User: How can a small protein grip a site where greasy side chains lie among charged residues and exposed loop backbone? The target is a ketosteroid isomerase-like protein from Nocardia tenerifensis, and the binder is a 78-residue minibinder.

Target sequence: MSMRRETAEAEIRQRIDTLTEAMAAKDLGALRRLYASDVVSFDVGAPLRHVGAVAKLDKPAKAFADFENLTYEVRDLTVAVDGSVAFAYGFGRVSGTLKDGTQTEGIWVRDTFCFRKIDRDWVIVHDHVSLPMDFASGTPATDLQPDQPTHEGNTRHASVFESDC

Starting binder: MDLILIVKVKKKDGSEKKYIFYPDNYDANDPDKSKPTTVVTRDADGNYTREPGSDTFSEIKAKENDDTTVTVYLFVIL

Computed backbone of the complex, before any changes:
Amino acid sequence: MSMRRETAEAEIRQRIDTLTEAMAAKDLGALRRLYASDVVSFDVGAPLRHVGAVAKLDKPAKAFADFENLTYEVRDLTVAVDGSVAFAYGFGRVSGTLKDGTQTEGIWVRDTFCFRKIDRDWVIVHDHVSLPMDFASGTPATDLQPDQPTHEGNTRHASVFESDC
Amino acid sequence: MDLILIVKVKKKDGSEKKYIFYPDNYDANDPDKSKPTTVVTRDADGNYTREPGSDTFSEIKAKENDDTTVTVYLFVIL
Repeated sequence: MSMRRETAEAEIRQRIDTLTEAMAAKDLGALRRLYASDVVSFDVGAPLRHVGAVAKLDKPAKAFADFENLTYEVRDLTVAVDGSVAFAYGFGRVSGTLKDGTQTEGIWVRDTFCFRKIDRDWVIVHDHVSLPMDFASGTPATDLQPDQPTHEGNTRHASVFESDC
Repeated sequence: MDLILIVKVKKKDGSEKKYIFYPDNYDANDPDKSKPTTVVTRDADGNYTREPGSDTFSEIKAKENDDTTVTVYLFVIL
């Protein structure tokens, strides 16, 4: 990995850190500055997509109204950079205290962020949130955790390291 | 980002309930008027049923007592 890619990866990770800080501060202005004005966002719920930063941020504003305190955490973030394009993916969780006093640890969801470098700034041009469904119940899976291999066999990763050496 | 609230109750007999508040059905400023969109029950034999919710968030918390395991989950979708 070149020094330029390592620098760009650090910048992408910093953009995600800025995102978590803006969420905890309930700072819509800071959130808006992370996104392209024409961002396309895929959320878990309807509609099929949101187009534009204004539409994208309407739901965070409503979520901020329901929380007394919140924390947004991202785990297992993978970053890939090629030129002026990057993507990052991992697991996100919002936790905290609702205004009625209820505390929640939240649930882990899958977050993907797609960036372009416009001028000298990495901005989010697309993001995608998803979660696994429990098909037997028809409800979201609530108990999944990051770093929990479903069946991380030795075949893919371990064969690189355990091969006939 | 959508707010989906799930109250999960596990009973001693192995059955469980999920009270699901889809967006627009939960208001943190008025939990006594917030009702689940749906209630999904898995009985001890593993059979699922689904019905509209009629209890408020406050009523669910009051009637699900110490003899059960109550877990509150919150989806916040970015």

Reply: It must bury nonpolar surface without stranding polar groups. Nothing here is measured; all structures and binding effects are predictions. Each trial is compared with the reference, the best design so far.

User: Take binder substitutions M to H at position 1, Y to F at 26 and R to K at 50. Does this variant retain, exceed or fall short of the starting binding?

Reply: It is predicted to retain it, and the reference stays. The pose shifts, and terminal residue 1 leaves target M23, K59, P60 and A63 for H50. Loop residue 26 loses its hydrogen bond to target D100, and strand residue 50 its bonds to the S137 and G138 backbone. A new backbone bond from binder Y73 to target E105 may compensate.

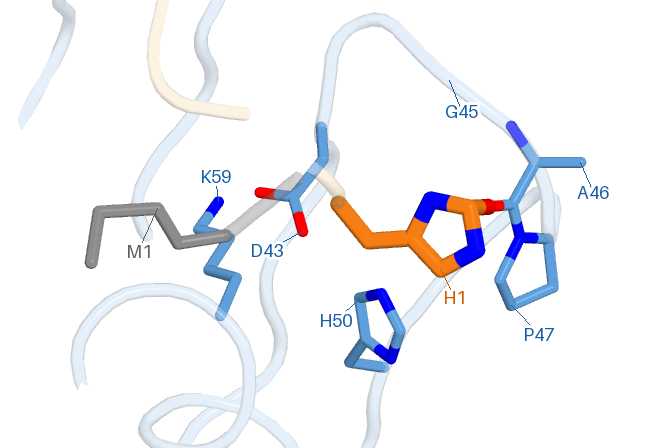
M to H at position 1 near target H50 and K59, with the old side chain gray, the new orange and target residues blue. The close-ups each come from a single predicted structure, whose polar contacts are dashed; a bond that most other predictions lack is treated as absent in the text.

User: What affinity change is expected from L to R at position 74 with F to W at 75?

Reply: A large decrease, with no reliable pose. In the binder's last strand, L74 rests against target F67 and T104, and F75 against I107, L131, P140 and T142. Charge or extra bulk may fit these largely nonpolar surroundings poorly.

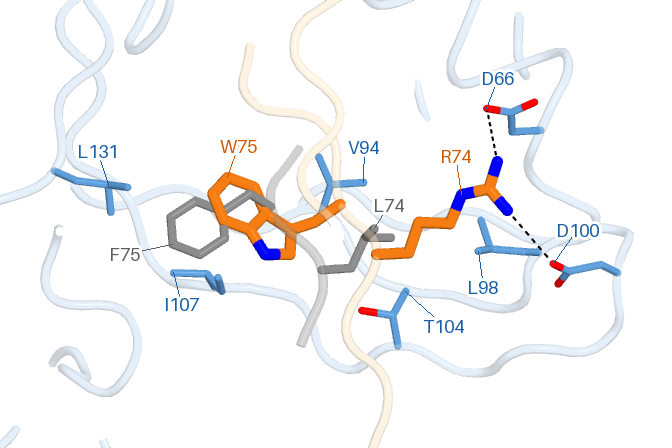
L to R at position 74 and F to W at 75, amid target V94, T104, I107 and L131.

User: Is I to T at position 6 with V to M at 76 predicted to bind more strongly?

Reply: No, it appears far weaker, and its placement is uncertain. Binder I6, in the first strand, meets target P140, while V76 meets F67 and V94. Threonine offers less nonpolar surface, and methionine lacks valine's strand-favoring branch; either could matter.

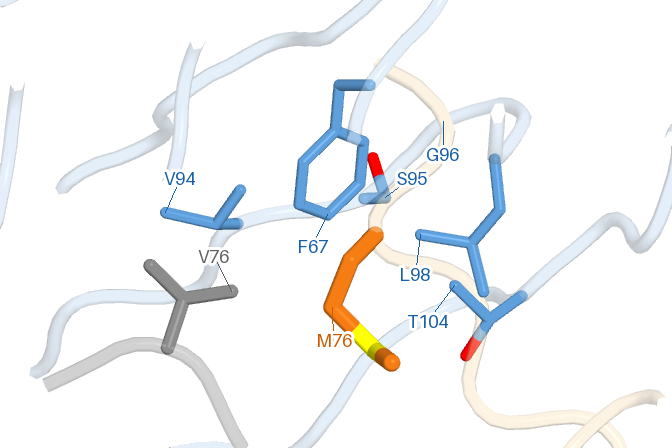
V to M at position 76, overlaid near target F67 and V94.

User: Does D to F at position 2 with K to Y at 61 leave the target bound more firmly?

Reply: No, much less firmly in the prediction, which settles on no pose. Binder D2 gives up a salt bridge to target K59, whereas helix residue K61 only grazes T102. The lost charge pair is one possible cause.

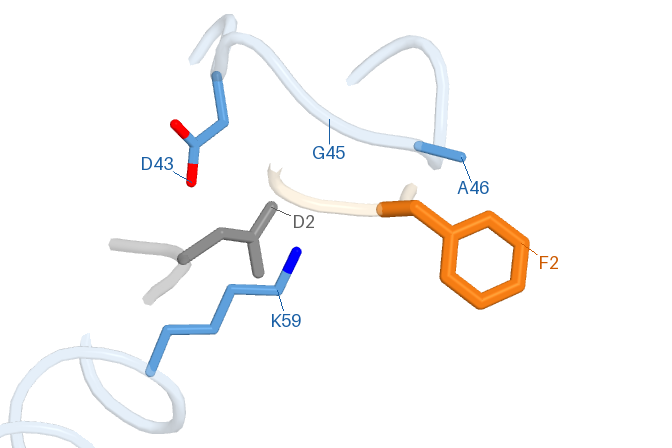
D to F at position 2, overlaid near target D43 and K59.

User: How does K to N at position 18 with F to K at 57 compare?

Reply: It falls far short in predicted binding, without a dependable pose. In the reference, K18 in the second strand hydrogen-bonds to target T139, and helix residue F57 leans on T102. Asparagine may lack the reach, and lysine the flat nonpolar face.

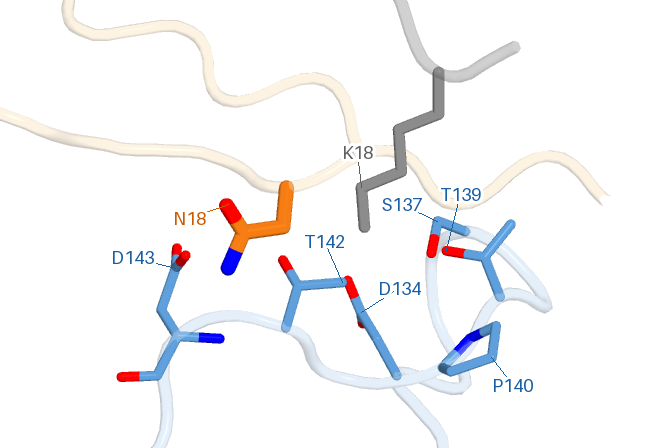
K to N at position 18, overlaid near target T139 and P140.

User: What is the expected affinity change for R to E at position 50 with I to D at 77?

Reply: An increase, and both substitutions enter the reference. Binder E50 has no lasting target contact. Near the binder's end, D77 gives up isoleucine's contact with target V129 but hydrogen-bonds to the backbone of V44 and G45. Loop amides suit a carboxylate, which plausibly outweighs repulsion from target D43. Binder V72 also gains a backbone bond to target E105.

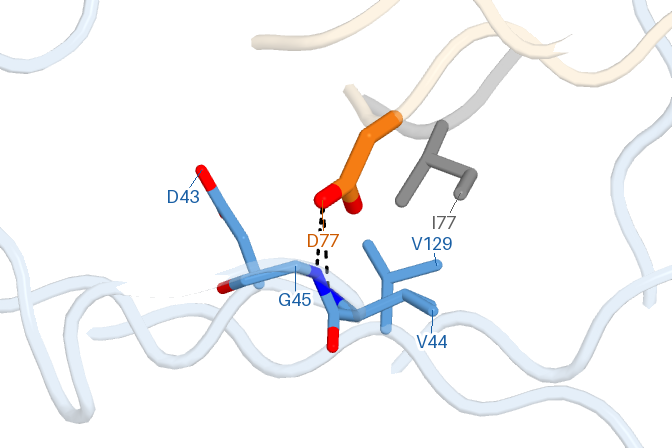
I to D at position 77 beside target D43, V44 and G45.

User: Is I to L at position 4 with K to L at 63 predicted to bind more strongly?

Reply: Yes, it appears stronger, and both are carried forward. Strand residue 4 now just brushes target L131 and P140, while helix residue 63 has no steady target contact before or after. These contacts do little to explain the gain.

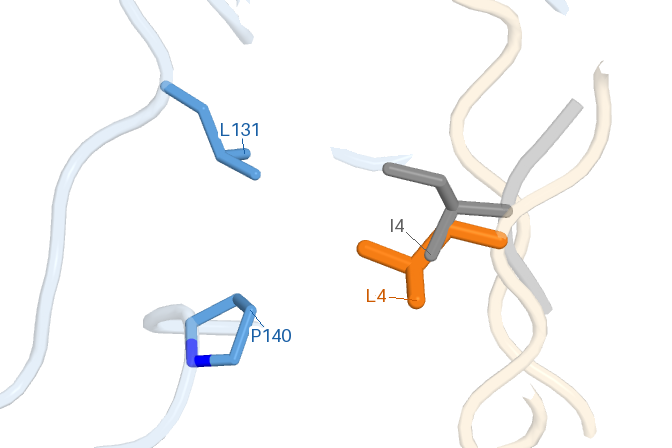
I to L at position 4 near target L131 and P140.

User: Does V to P at position 40, K to E at 61 and F to I at 75 give a firmer hold?

Reply: No, the modelled hold is far looser. Binder F75, by now seated against target V44, V109, V129 and L131, becomes an isoleucine that keeps only L131 of these and meets I107 and P140. Binder E61 turns a salt bridge with target D100 into a like-charge encounter. P40 still touches target T139, but proline may disturb the third strand. Each is a plausible cost.

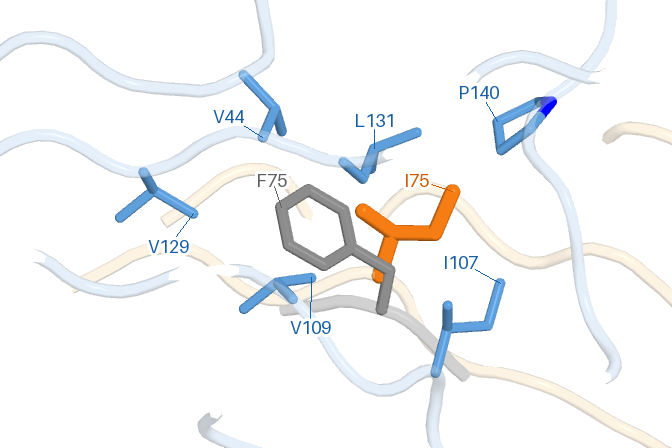
F to I at position 75 among target V44, V109, V129 and L131.

User: Where does I to A at position 6, K to L at 18 and V to N at 40 leave binding?

Reply: Far short of the reference, as predicted. Binder A6 no longer reaches target P140 and T142. L18 loses lysine's hydrogen bonds to target T139 and the P140 backbone, though N40 still touches T139. This target loop seems to want both nonpolar cover and a donor.

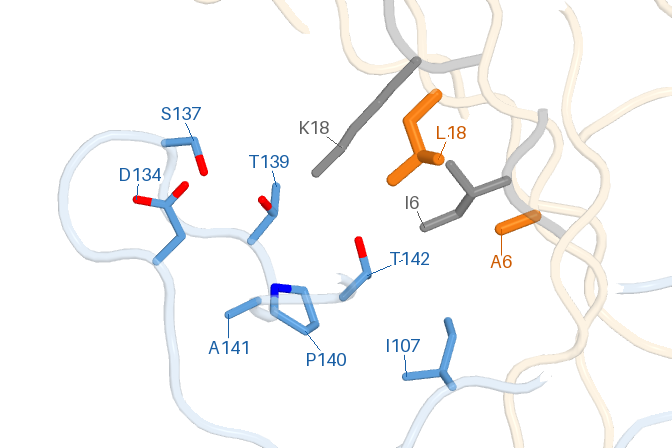
I to A at position 6 and K to L at 18, beside target T139, P140 and T142.

User: What affinity change is expected from Y to S at position 48 with K to L at 61?

Reply: A large decrease. Binder Y48, in the fourth strand, covers target A136 and S137, which serine scarcely reaches. L61 loses the salt bridge to target D100 and the hydrogen bond to T102. Both losses may contribute.

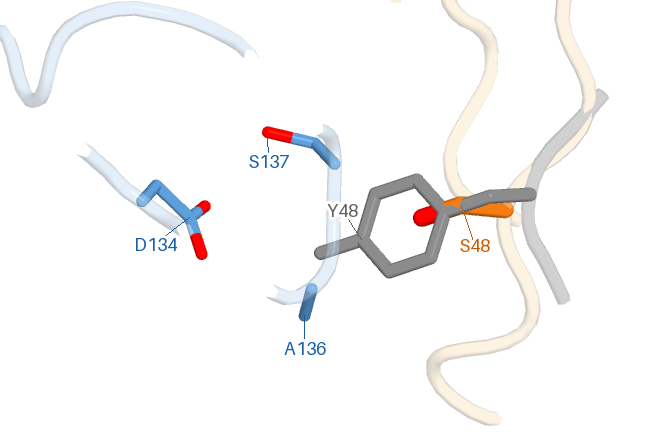
Y to S at position 48 near target A136 and S137.

User: Is L to Q at position 5 with F to Y at 57 predicted to bind more strongly?

Reply: No, it appears much weaker. Binder L5, in the first strand, and F57 both press on target L98 in the reference. Glutamine loses that contact and tyrosine hardly keeps it, suggesting that this leucine prefers nonpolar neighbors.

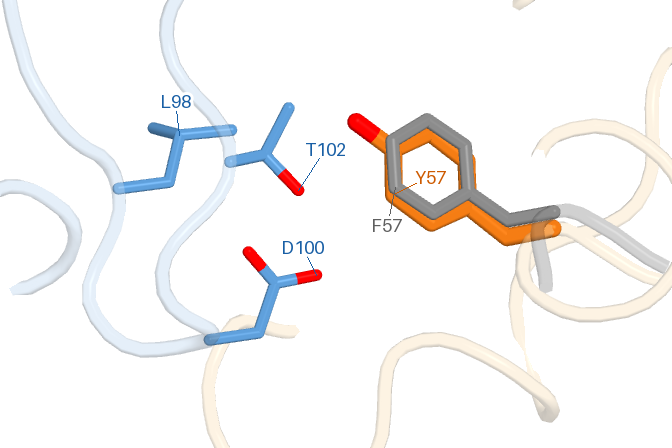
F to Y at position 57 near target L98, D100 and T102.

User: Is the target held more firmly with D to I at position 2, D to V at 77 and L to F at 78?

Reply: No, less firmly, by prediction. Binder I2 moves from target K59 to D66 and F67, and terminal F78 adds L19, P60 and V94 to leucine's contacts. However, V77 loses the bonds to the target's V44 and G45 backbone, and the reference's salt bridge to K59. Extra packing apparently cannot repay that.

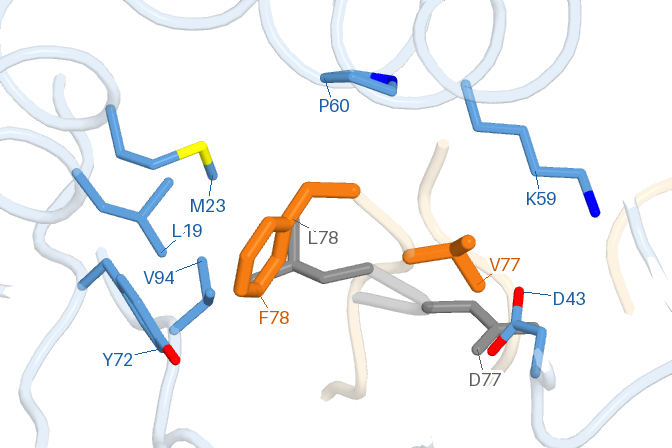
D to V at position 77 and L to F at 78, among target M23, D43, K59 and P60.

User: How does L to F at position 3, V to M at 76 and D to R at 77 compare?

Reply: Its computed binding falls far short, in a different pose. Strand residue 3 loses target D66 and F67, and binder M76 leaves F67 and V94 for I107. R77 abandons the target's V44 and G45 backbone to pair with D66, as might be expected when a cation replaces an acceptor.

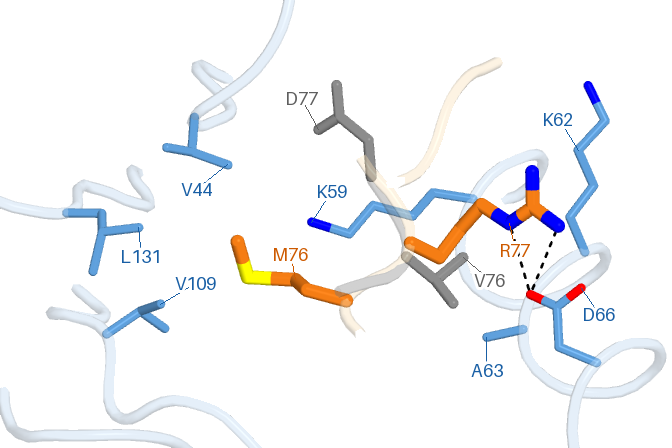
V to M at position 76 and D to R at 77, with target V44, K59, K62 and D66.

User: What is the expected affinity change for V to L at position 40 with T to K at 71?

Reply: A large decrease. Binder L40 still touches target T139, while K71, in the last strand, largely loses threonine's contact with E105 despite its opposite charge. Hydrogen bonds from binder K18 to target P140 and binder Y73 to target D143 disappear. Removing two beta-branched residues may unsettle the sheet.

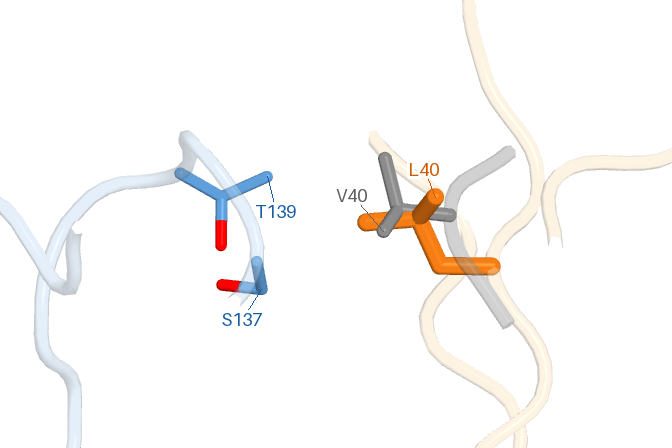
V to L at position 40 beside target S137 and T139.

User: Is T to D at position 37, D to S at 55 and V to I at 76 predicted to bind more strongly?

Reply: Yes, it appears stronger, and all three join the reference. Strand residue 37 and loop residue 55 make no steady target contact in either form. Binder I76 keeps target F67 and V94 and adds A63. Unlike methionine, isoleucine grows while keeping valine's branch, a plausible benefit that is not tested alone.

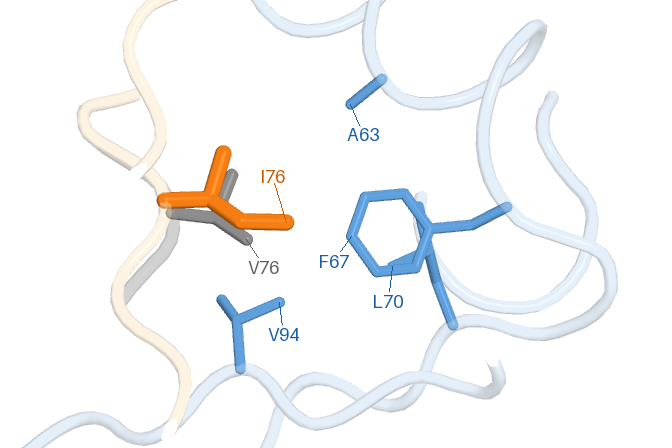
V to I at position 76 among target A63, F67 and V94.

User: Does T to Y at position 38 with N to T at 65 leave the target bound more firmly?

Reply: No, the prediction is less firmly. Strand residue 38, previously without steady contact, only skims target G138 and T139, and loop residue 65 stays uninvolved. Binder L4 loses target P140 while L74 regains V94, leaving the cause unclear.

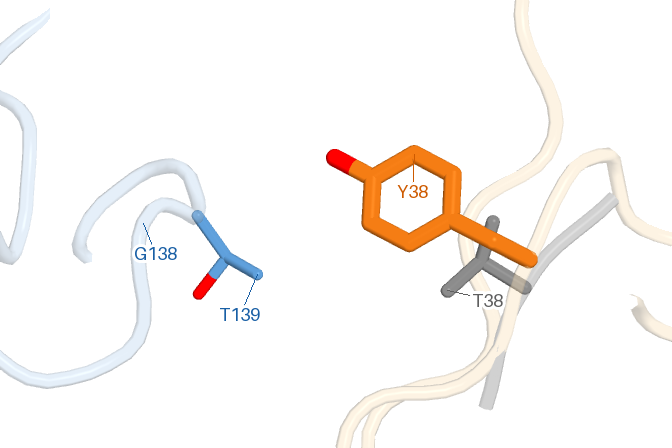
T to Y at position 38 near target G138 and T139.

User: Which design is best overall?

Reply: The reference carrying L4, D37, E50, S55, L63, I76 and D77. It is predicted to bind far better than the start, with a confidently modelled interface.

Final binder: MDLLLIVKVKKKDGSEKKYIFYPDNYDANDPDKSKPDTVVTRDADGNYTEEPGSSTFSEIKALENDDTTVTVYLFIDL

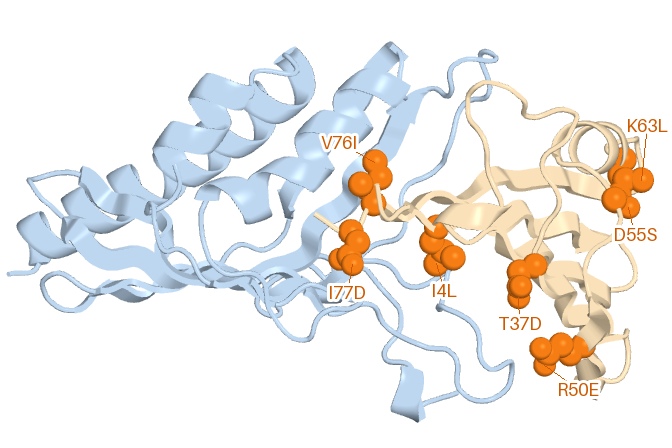
The final complex, with the target pale blue, the binder pale orange and changed side chains as orange spheres.

User: What does this target want from a binder?

Reply: The predictions favor a strand whose backbone pairs with target E105 and I107, though grouped substitutions make individual preferences inferences. That strand presents leucine at 74 to target F67, phenylalanine at 75 to V44, V109, V129 and L131, and isoleucine at 76 to A63, F67 and V94. Aspartate at 77 then meets the target's V44 and G45 backbone and K59.

Around this core, they favor nonpolar L5 and F57 against target L98, and K61 opposite target D100. Binder I6, K18, V40 and Y48 cover the target loop from A136 to T142. They disfavor charge at 74, resizing 75, methionine at 76, a nonpolar or positive residue at 77, and shortening the side chains that reach that loop.